Designing a minibinder against acylphosphatase

The target is acylphosphatase: MRRAHVKIYGKVQGVWFRAHTKEMADKLGIKGWVRNVPDGSVEAVFEGDDEAVEEIIKWCHHGPPLARVDKVEVSYGKPKGEKDFRIIY

The starting minibinder is: QSFSDRPEDAVERLLQSKDPKVSRFAAAFLRVASRYVARIARVSERAAKRIVAQIAFRFLRAYRKLRNVDDARRWANREFRRAERRFRRALQ

This is the structural model for those sequences.
Amino acid sequence: MRRAHVKIYGKVQGVWFRAHTKEMADKLGIKGWVRNVPDGSVEAVFEGDDEAVEEIIKWCHHGPPLARVDKVEVSYGKPKGEKDFRIIY
Amino acid sequence: QSFSDRPEDAVERLLQSKDPKVSRFAAAFLRVASRYVARIARVSERAAKRIVAQIAFRFLRAYRKLRNVDDARRWANREFRRAERRFRRALQ
Repeated sequence: MRRAHVKIYGKVQGVWFRAHTKEMADKLGIKGWVRNVPDGSVEAVFEGDDEAVEEIIKWCHHGPPLARVDKVEVSYGKPKGEKDFRIIY
Repeated sequence: QSFSDRPEDAVERLLQSKDPKVSRFAAAFLRVASRYVARIARVSERAAKRIVAQIAFRFLRAYRKLRNVDDARRWANREFRRAERRFRRALQ
């Protein structure tokens, strides 16, 4: 079990990044959230099995087909008991 | 009164539907769309975005009539295959 806070930079808004993140998180059993940030980046929290969390972070480096991911910042923290995965608006 | 979202944003909201059938239909649609968008975007990102918006709009009008996830997958494949063929024909 681990928790990752992720910030994703590039052409990442308006390209279904949040939607694909939720679909993948639900499939992998990951909890947390994803949102668009006013600075143009995407921010997420992933909490789940260590291998699953690393898998979704690896995917974030590429993103959905219309995205161009320039940089992914990751920081780890202690699990907080996230109950679901949701898109925050 | 809600403001109109782009069709693709409205599909994203369906992923969070409390009705599990609706959320699973939206997920199936998204998975199919991703495959076709990847192919089309190699040629034209503008066309890929246009096609996604058009088919997402149709999905929003159709999803309540779908019976199950396989139905949603077949519906999405049919729509994207048709749109991709039209797009490629126009390139000739």

All structures and binding effects described here come from computational prediction rather than measurement.

1. Problem: Binder Q16, in helix 1, rests against target K22, R86 and I87 and hydrogen-bonds to the I87 backbone, while binder W75, in helix 4, makes no lasting target contact. What do Q16D and W75F do together? Solution: The pair is predicted to be very harmful. D16 keeps the hydrogen bond but loses the packing, and binder E12 lets go of target I87 and Y89. Aspartate may be too short here, although W75F could also disturb the fold.

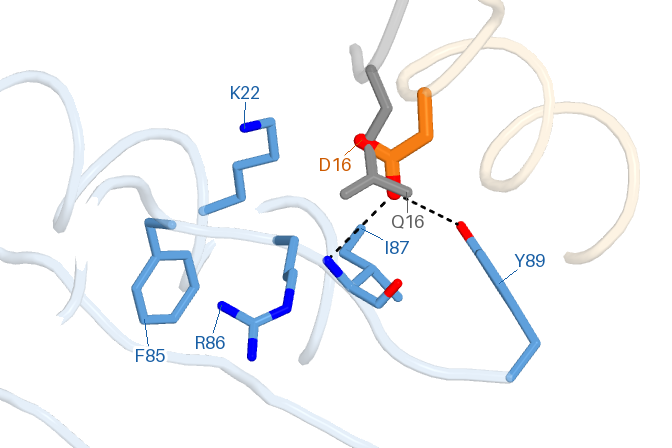
Q16D near target K22, R86 and I87, with the old side chain gray, the new one orange and target residues blue. Each close-up shows one of several predicted models, with close polar atoms joined by dashes; a bond that most other predictions lack is treated as absent in the text.

2. Problem: Binder A48, in helix 3, only grazes target L66. Does removing its methyl group with A48G matter? Solution: The variant scores far below the parent sequence. G48 has no stable target contact, and binder S34 gains a hydrogen bond to target H20. These small changes hardly explain the drop; glycine may weaken the helix at this point.

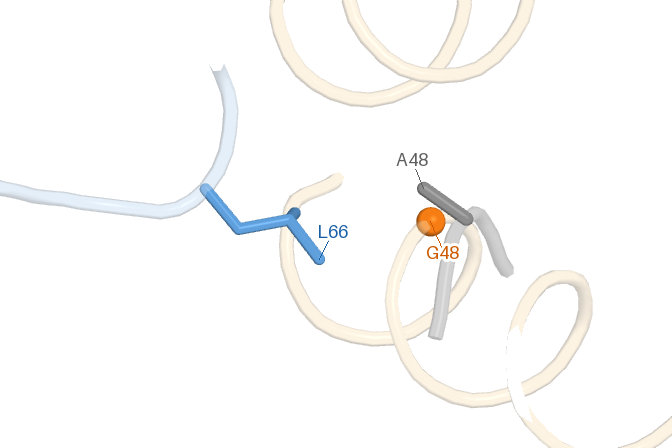
A48G beside target L66.

3. Problem: Binder S34, in helix 2, lightly brushes target H20 and P65. What follows from S34G? Solution: The predicted effect is strongly negative. The binder can no longer be placed reliably on the target, so there are no new contacts to interpret. Added flexibility in helix 2 is one possible cause.

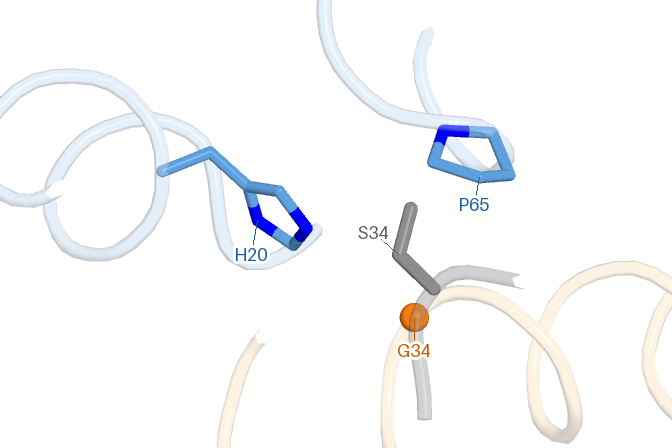
S34G near target H20 and P65.

4. Problem: Binder Q16 meets target K22, R86 and I87, and binder V37, in helix 2, lies against target P65 and L66. How do the larger side chains of Q16W and V37M fare? Solution: They score far below the parent sequence. No trustworthy bound arrangement emerges. Crowding is plausible, but neither mutation can be singled out.

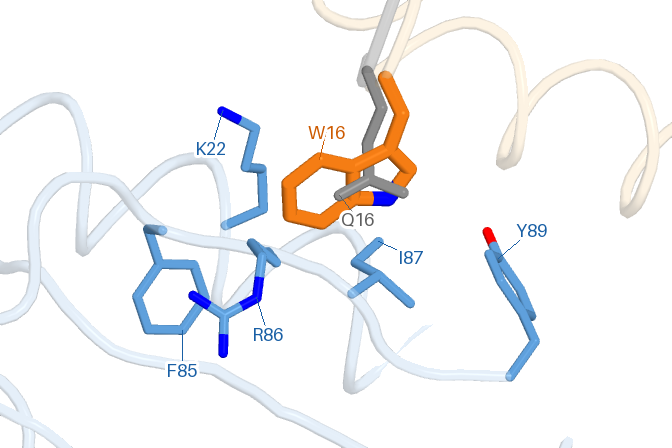
Q16W near target K22, R86 and I87.

5. Problem: The binder's own L66 sits in a loop and has no persistent contact with the target. What does L66F change? Solution: It is predicted to be helpful, and this variant becomes the parent sequence. F66 also stays out of the interface, so contacts do not explain the gain. The aromatic ring might steady the binder's fold.

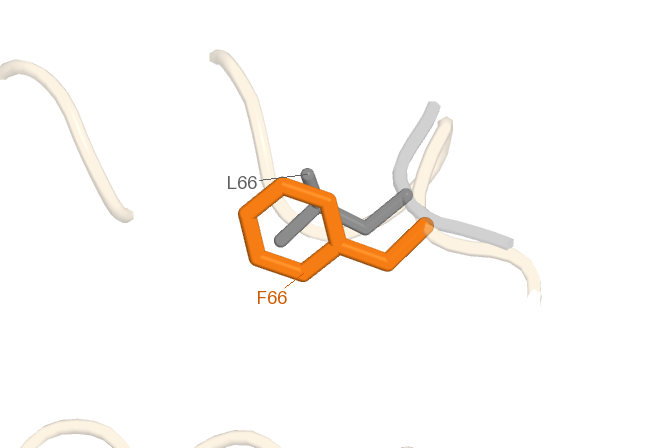
Binder mutation L66F, with no target residue near enough to show.

6. Problem: Binder V11, in helix 1, touches target W16. Binder E45, in helix 3, forms a salt bridge with target K11 and leans on target L66. What happens with V11F and E45R? Solution: The predicted effect is positive, and both mutations join L66F in the parent sequence. F11 still touches W16, while R45 hydrogen-bonds to the target L66 backbone despite bringing positive charge near K11. Elsewhere, binder D9 gains a salt bridge to target R18, binder E8 reaches target G14, and binder E12 loses target A19. The gain may come from this wider adjustment and cannot be assigned to either mutation alone.

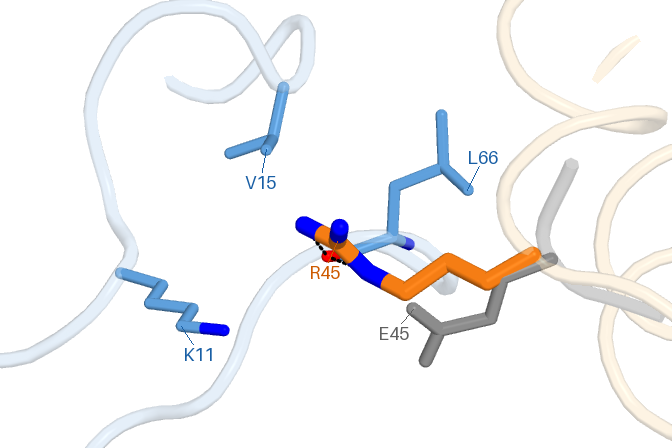
E45R near target K11, V15 and L66.

7. Problem: In helix 1, binder E8 contacts target G14 and W16 and hydrogen-bonds to the W16 backbone. Binder E12 touches target I87, forms a salt bridge with R18 and hydrogen-bonds to Y89. What is the effect of E8A with E12P? Solution: The variant scores far below the parent sequence. A8 retains only packing against W16, and P12 only against I87. The lost polar interactions probably contribute, and proline, lacking a backbone NH, may also distort the helix.

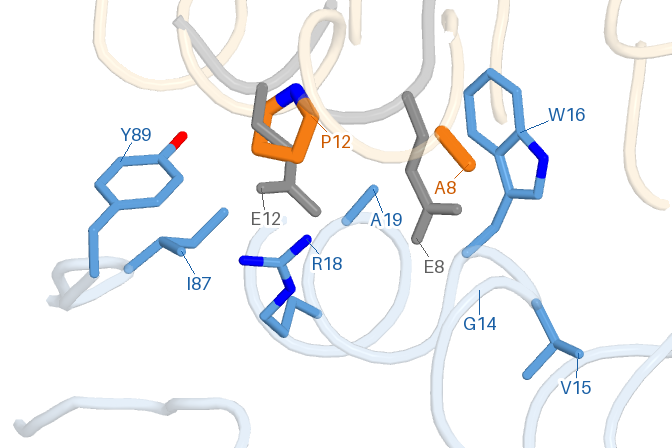
E12P and E8A near target G14, W16, R18, I87 and Y89.

8. Problem: Binder F11 and V52, the latter in helix 3, both lie against target W16. How does the reversion F11V fare alongside V52E? Solution: The pair is predicted to be harmless but brings no gain, so the parent sequence stays. Both new residues still contact W16, as binder L30 now does. Glutamate's methylene groups may supply some of the nonpolar surface that valine offers.

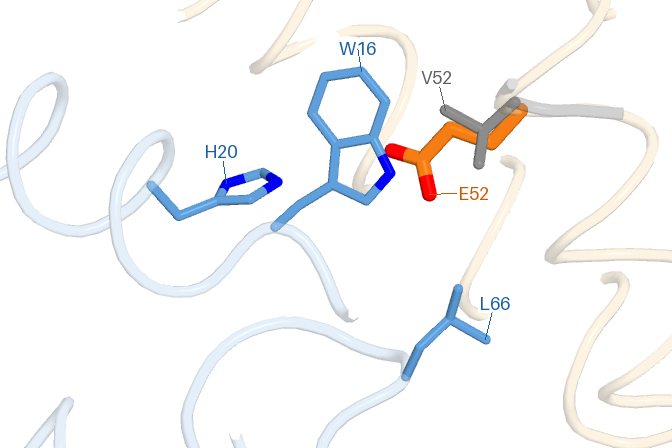
V52E near target W16, H20 and L66.

9. Problem: Binder F11 presents an aromatic side chain to target W16. What if F11L alone makes it aliphatic? Solution: The variant scores about level with the parent sequence and is not kept. L11 maintains the contact, binder L30 also reaches W16, and binder E12 regains target A19. A ring seems unnecessary at position 11, perhaps because neighbours settle around a smaller hydrophobic residue.

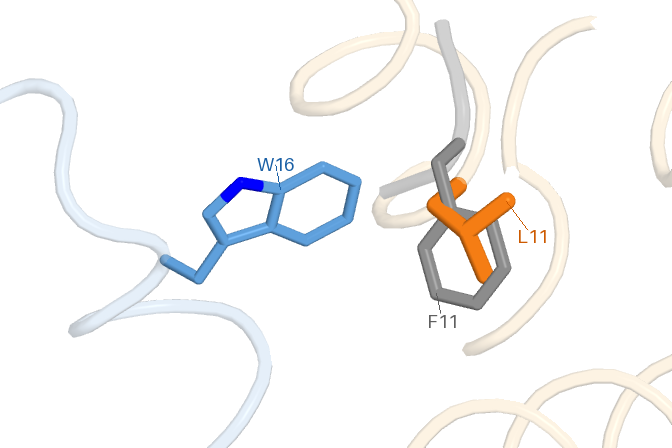
F11L beside target W16.

10. Problem: Binder K49, in helix 3, lies along target L66. What comes of removing its side chain with K49G? Solution: The predicted effect is neutral, and the parent sequence is unchanged. G49 only skims L66, and binder R45 loses its hydrogen bond to that residue's backbone. Neither interaction appears essential. Compared with A48G next door, this suggests that the cost of glycine depends on its exact surroundings.

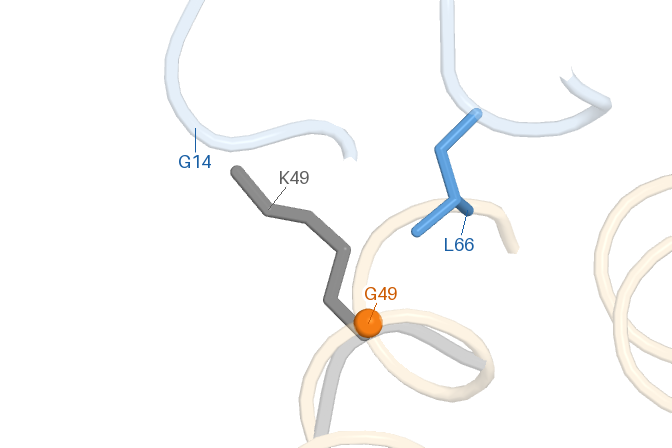
K49G near target G14 and L66.

11. Problem: Binder E8 hydrogen-bonds to the target W16 backbone, and binder E12 pairs with target R18 and Y89. What happens when E8V and E12Q remove both charges? Solution: The combination is predicted to be harmful. V8 touches W16 without the hydrogen bond or the target G14 contact. Q12 keeps the bond to Y89 and rests against target R18, A19 and I87, but cannot form a salt bridge. Losses at either position could be responsible.

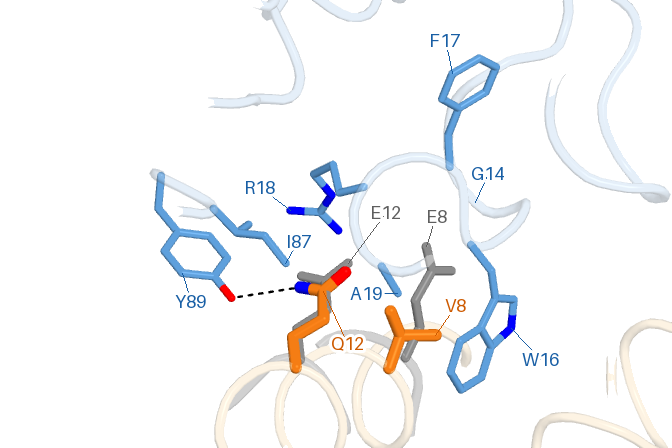
E12Q and E8V near target W16, R18, A19, I87 and Y89.

12. Problem: Binder E12 engages target R18, I87 and Y89, while binder V37 now touches target L66 alone. Where do E12Y and V37L leave the design? Solution: It scores far below the parent sequence. Y12 lies against target R18, A19 and I87 without the salt bridge or the Y89 hydrogen bond, and L37 shifts from L66 to target P65. Extra bulk may fit poorly at either site, but the two effects cannot be separated.

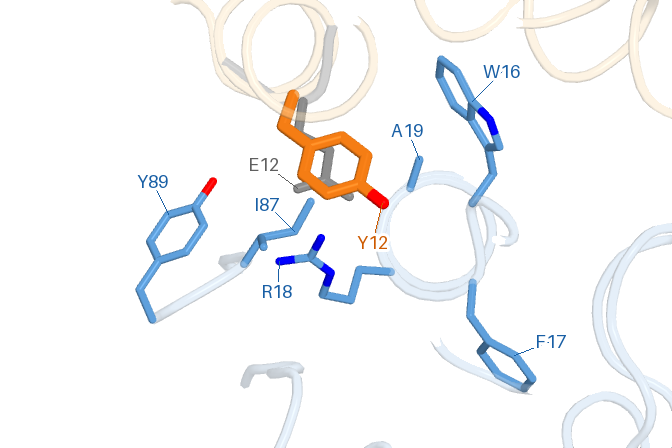
E12Y near target R18, A19, I87 and Y89.

13. Problem: Binder E8 sits against the target loop at G14 and W16, bonding to the W16 backbone. What does E8Y do by itself? Solution: Its predicted effect is negative. Y8 still touches both residues, but its hydrogen bond goes to the G14 backbone instead. A carboxylate, a good acceptor for backbone NH groups, may suit this loop better than a bulky phenol.

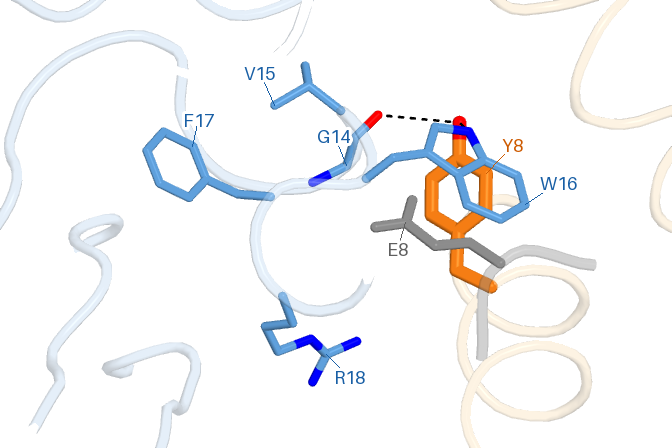
E8Y near target G14, V15 and W16.

14. Problem: Binder R45 hydrogen-bonds to the target L66 backbone and sits near the like-charged target K11. How does R45P fare? Solution: It is predicted to be harmless, with no advantage, and is not carried forward. P45 makes only glancing contact with L66. Relief of charge repulsion may offset the lost bond, and proline may be tolerated if this position lies in the helix's first turn.

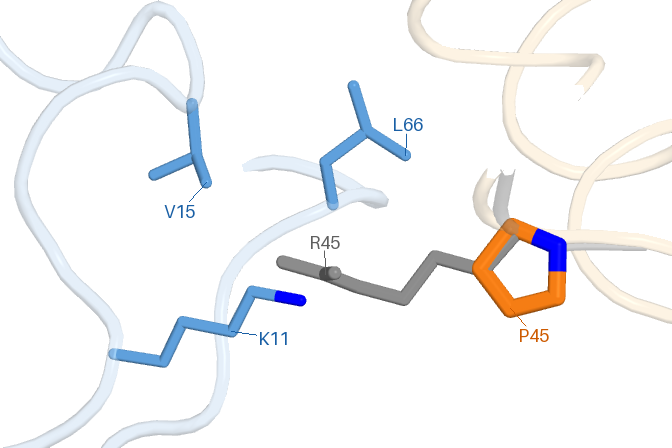
R45P near target K11, V15 and L66.

15. Problem: Binder L30, in helix 2, nestles against A19, H20 and E23 on a target helix. What does shortening it through L30V do? Solution: The variant scores roughly even with the parent sequence, which retains leucine. V30 keeps H20 and E23 but loses A19, suggesting that this last contact contributes little.

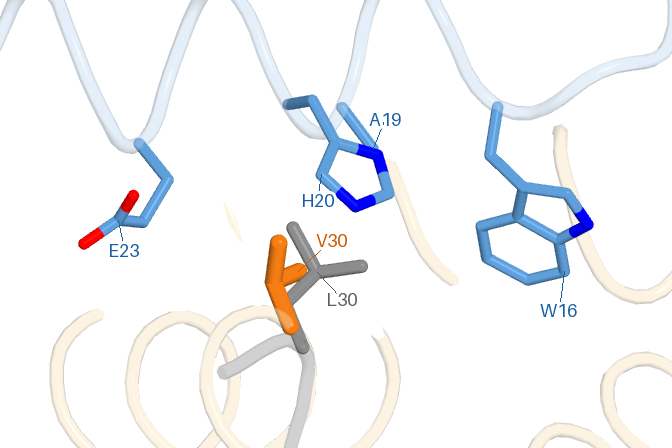
L30V near target A19, H20 and E23.

16. Problem: Binder E12 packs against target R18 and I87, with a salt bridge to R18 and a hydrogen bond to Y89. What results from the nonpolar substitution E12I? Solution: The predicted effect is neutral, so the parent sequence stands. I12 loses both polar interactions but preserves the packing, and binder E8 forms a salt bridge with R18 while leaving target G14. This handover may compensate, and it appears in none of the poorer variants carrying P12, Q12 or Y12, although each of those has a second mutation.

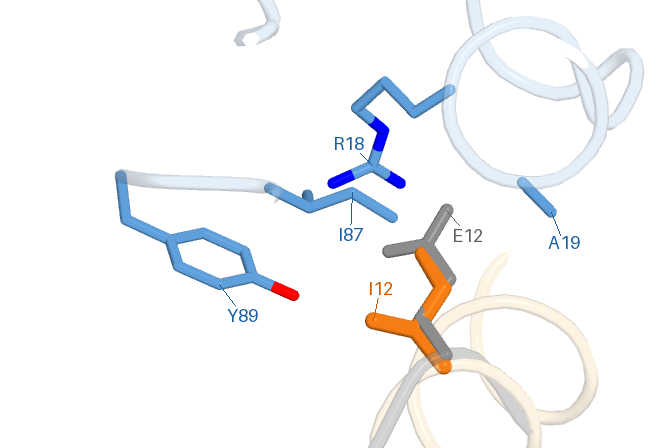
E12I near target R18, I87 and Y89.

The best design carries L66F, V11F and E45R. It scores far above the starting design, and its interface is predicted with confidence.

Its sequence is: QSFSDRPEDAFERLLQSKDPKVSRFAAAFLRVASRYVARIARVSRRAAKRIVAQIAFRFLRAYRKFRNVDDARRWANREFRRAERRFRRALQ

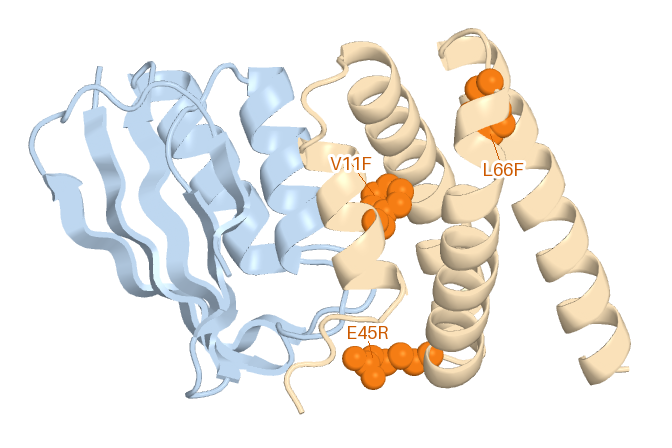
The final complex, with the target pale blue, the binder pale orange and side chains that differ from the start as orange spheres.

What does this target want from a binder? The predictions favor a largely nonpolar surround for target W16, supplied by binder F11, V52 and A56. Its exact shape seems flexible: leucine serves at position 11, and so does valine when paired with E52. Beside it, they favor glutamate at binder position 8, bonded to the W16 backbone, and every variant replacing it scores lower. Target R18 is met by the acidic binder residues D9 and E12, although isoleucine is tolerated at 12 with E8 taking up the salt bridge. Binder Q16 reaches the target I87 backbone, and neither variant that replaces this glutamine is favored.

Along the target helix, the modelled interface uses hydrophobic binder L15 and L30, with valine acceptable at 30, and a salt bridge from binder R31 to target E23. The small binder residues V37 and A38 cover target L66 and P65, while binder positions 45 and 49 are more forgiving. Away from the interface, phenylalanine is favored over leucine at binder position 66.

The predictions argue against glycine at binder positions 34 and 48, however slight their contacts, and against tyrosine at 8. Proline or tyrosine at 12, aspartate or tryptophan at 16 and larger residues at 37 also look unfavorable, though that evidence comes only from paired mutations.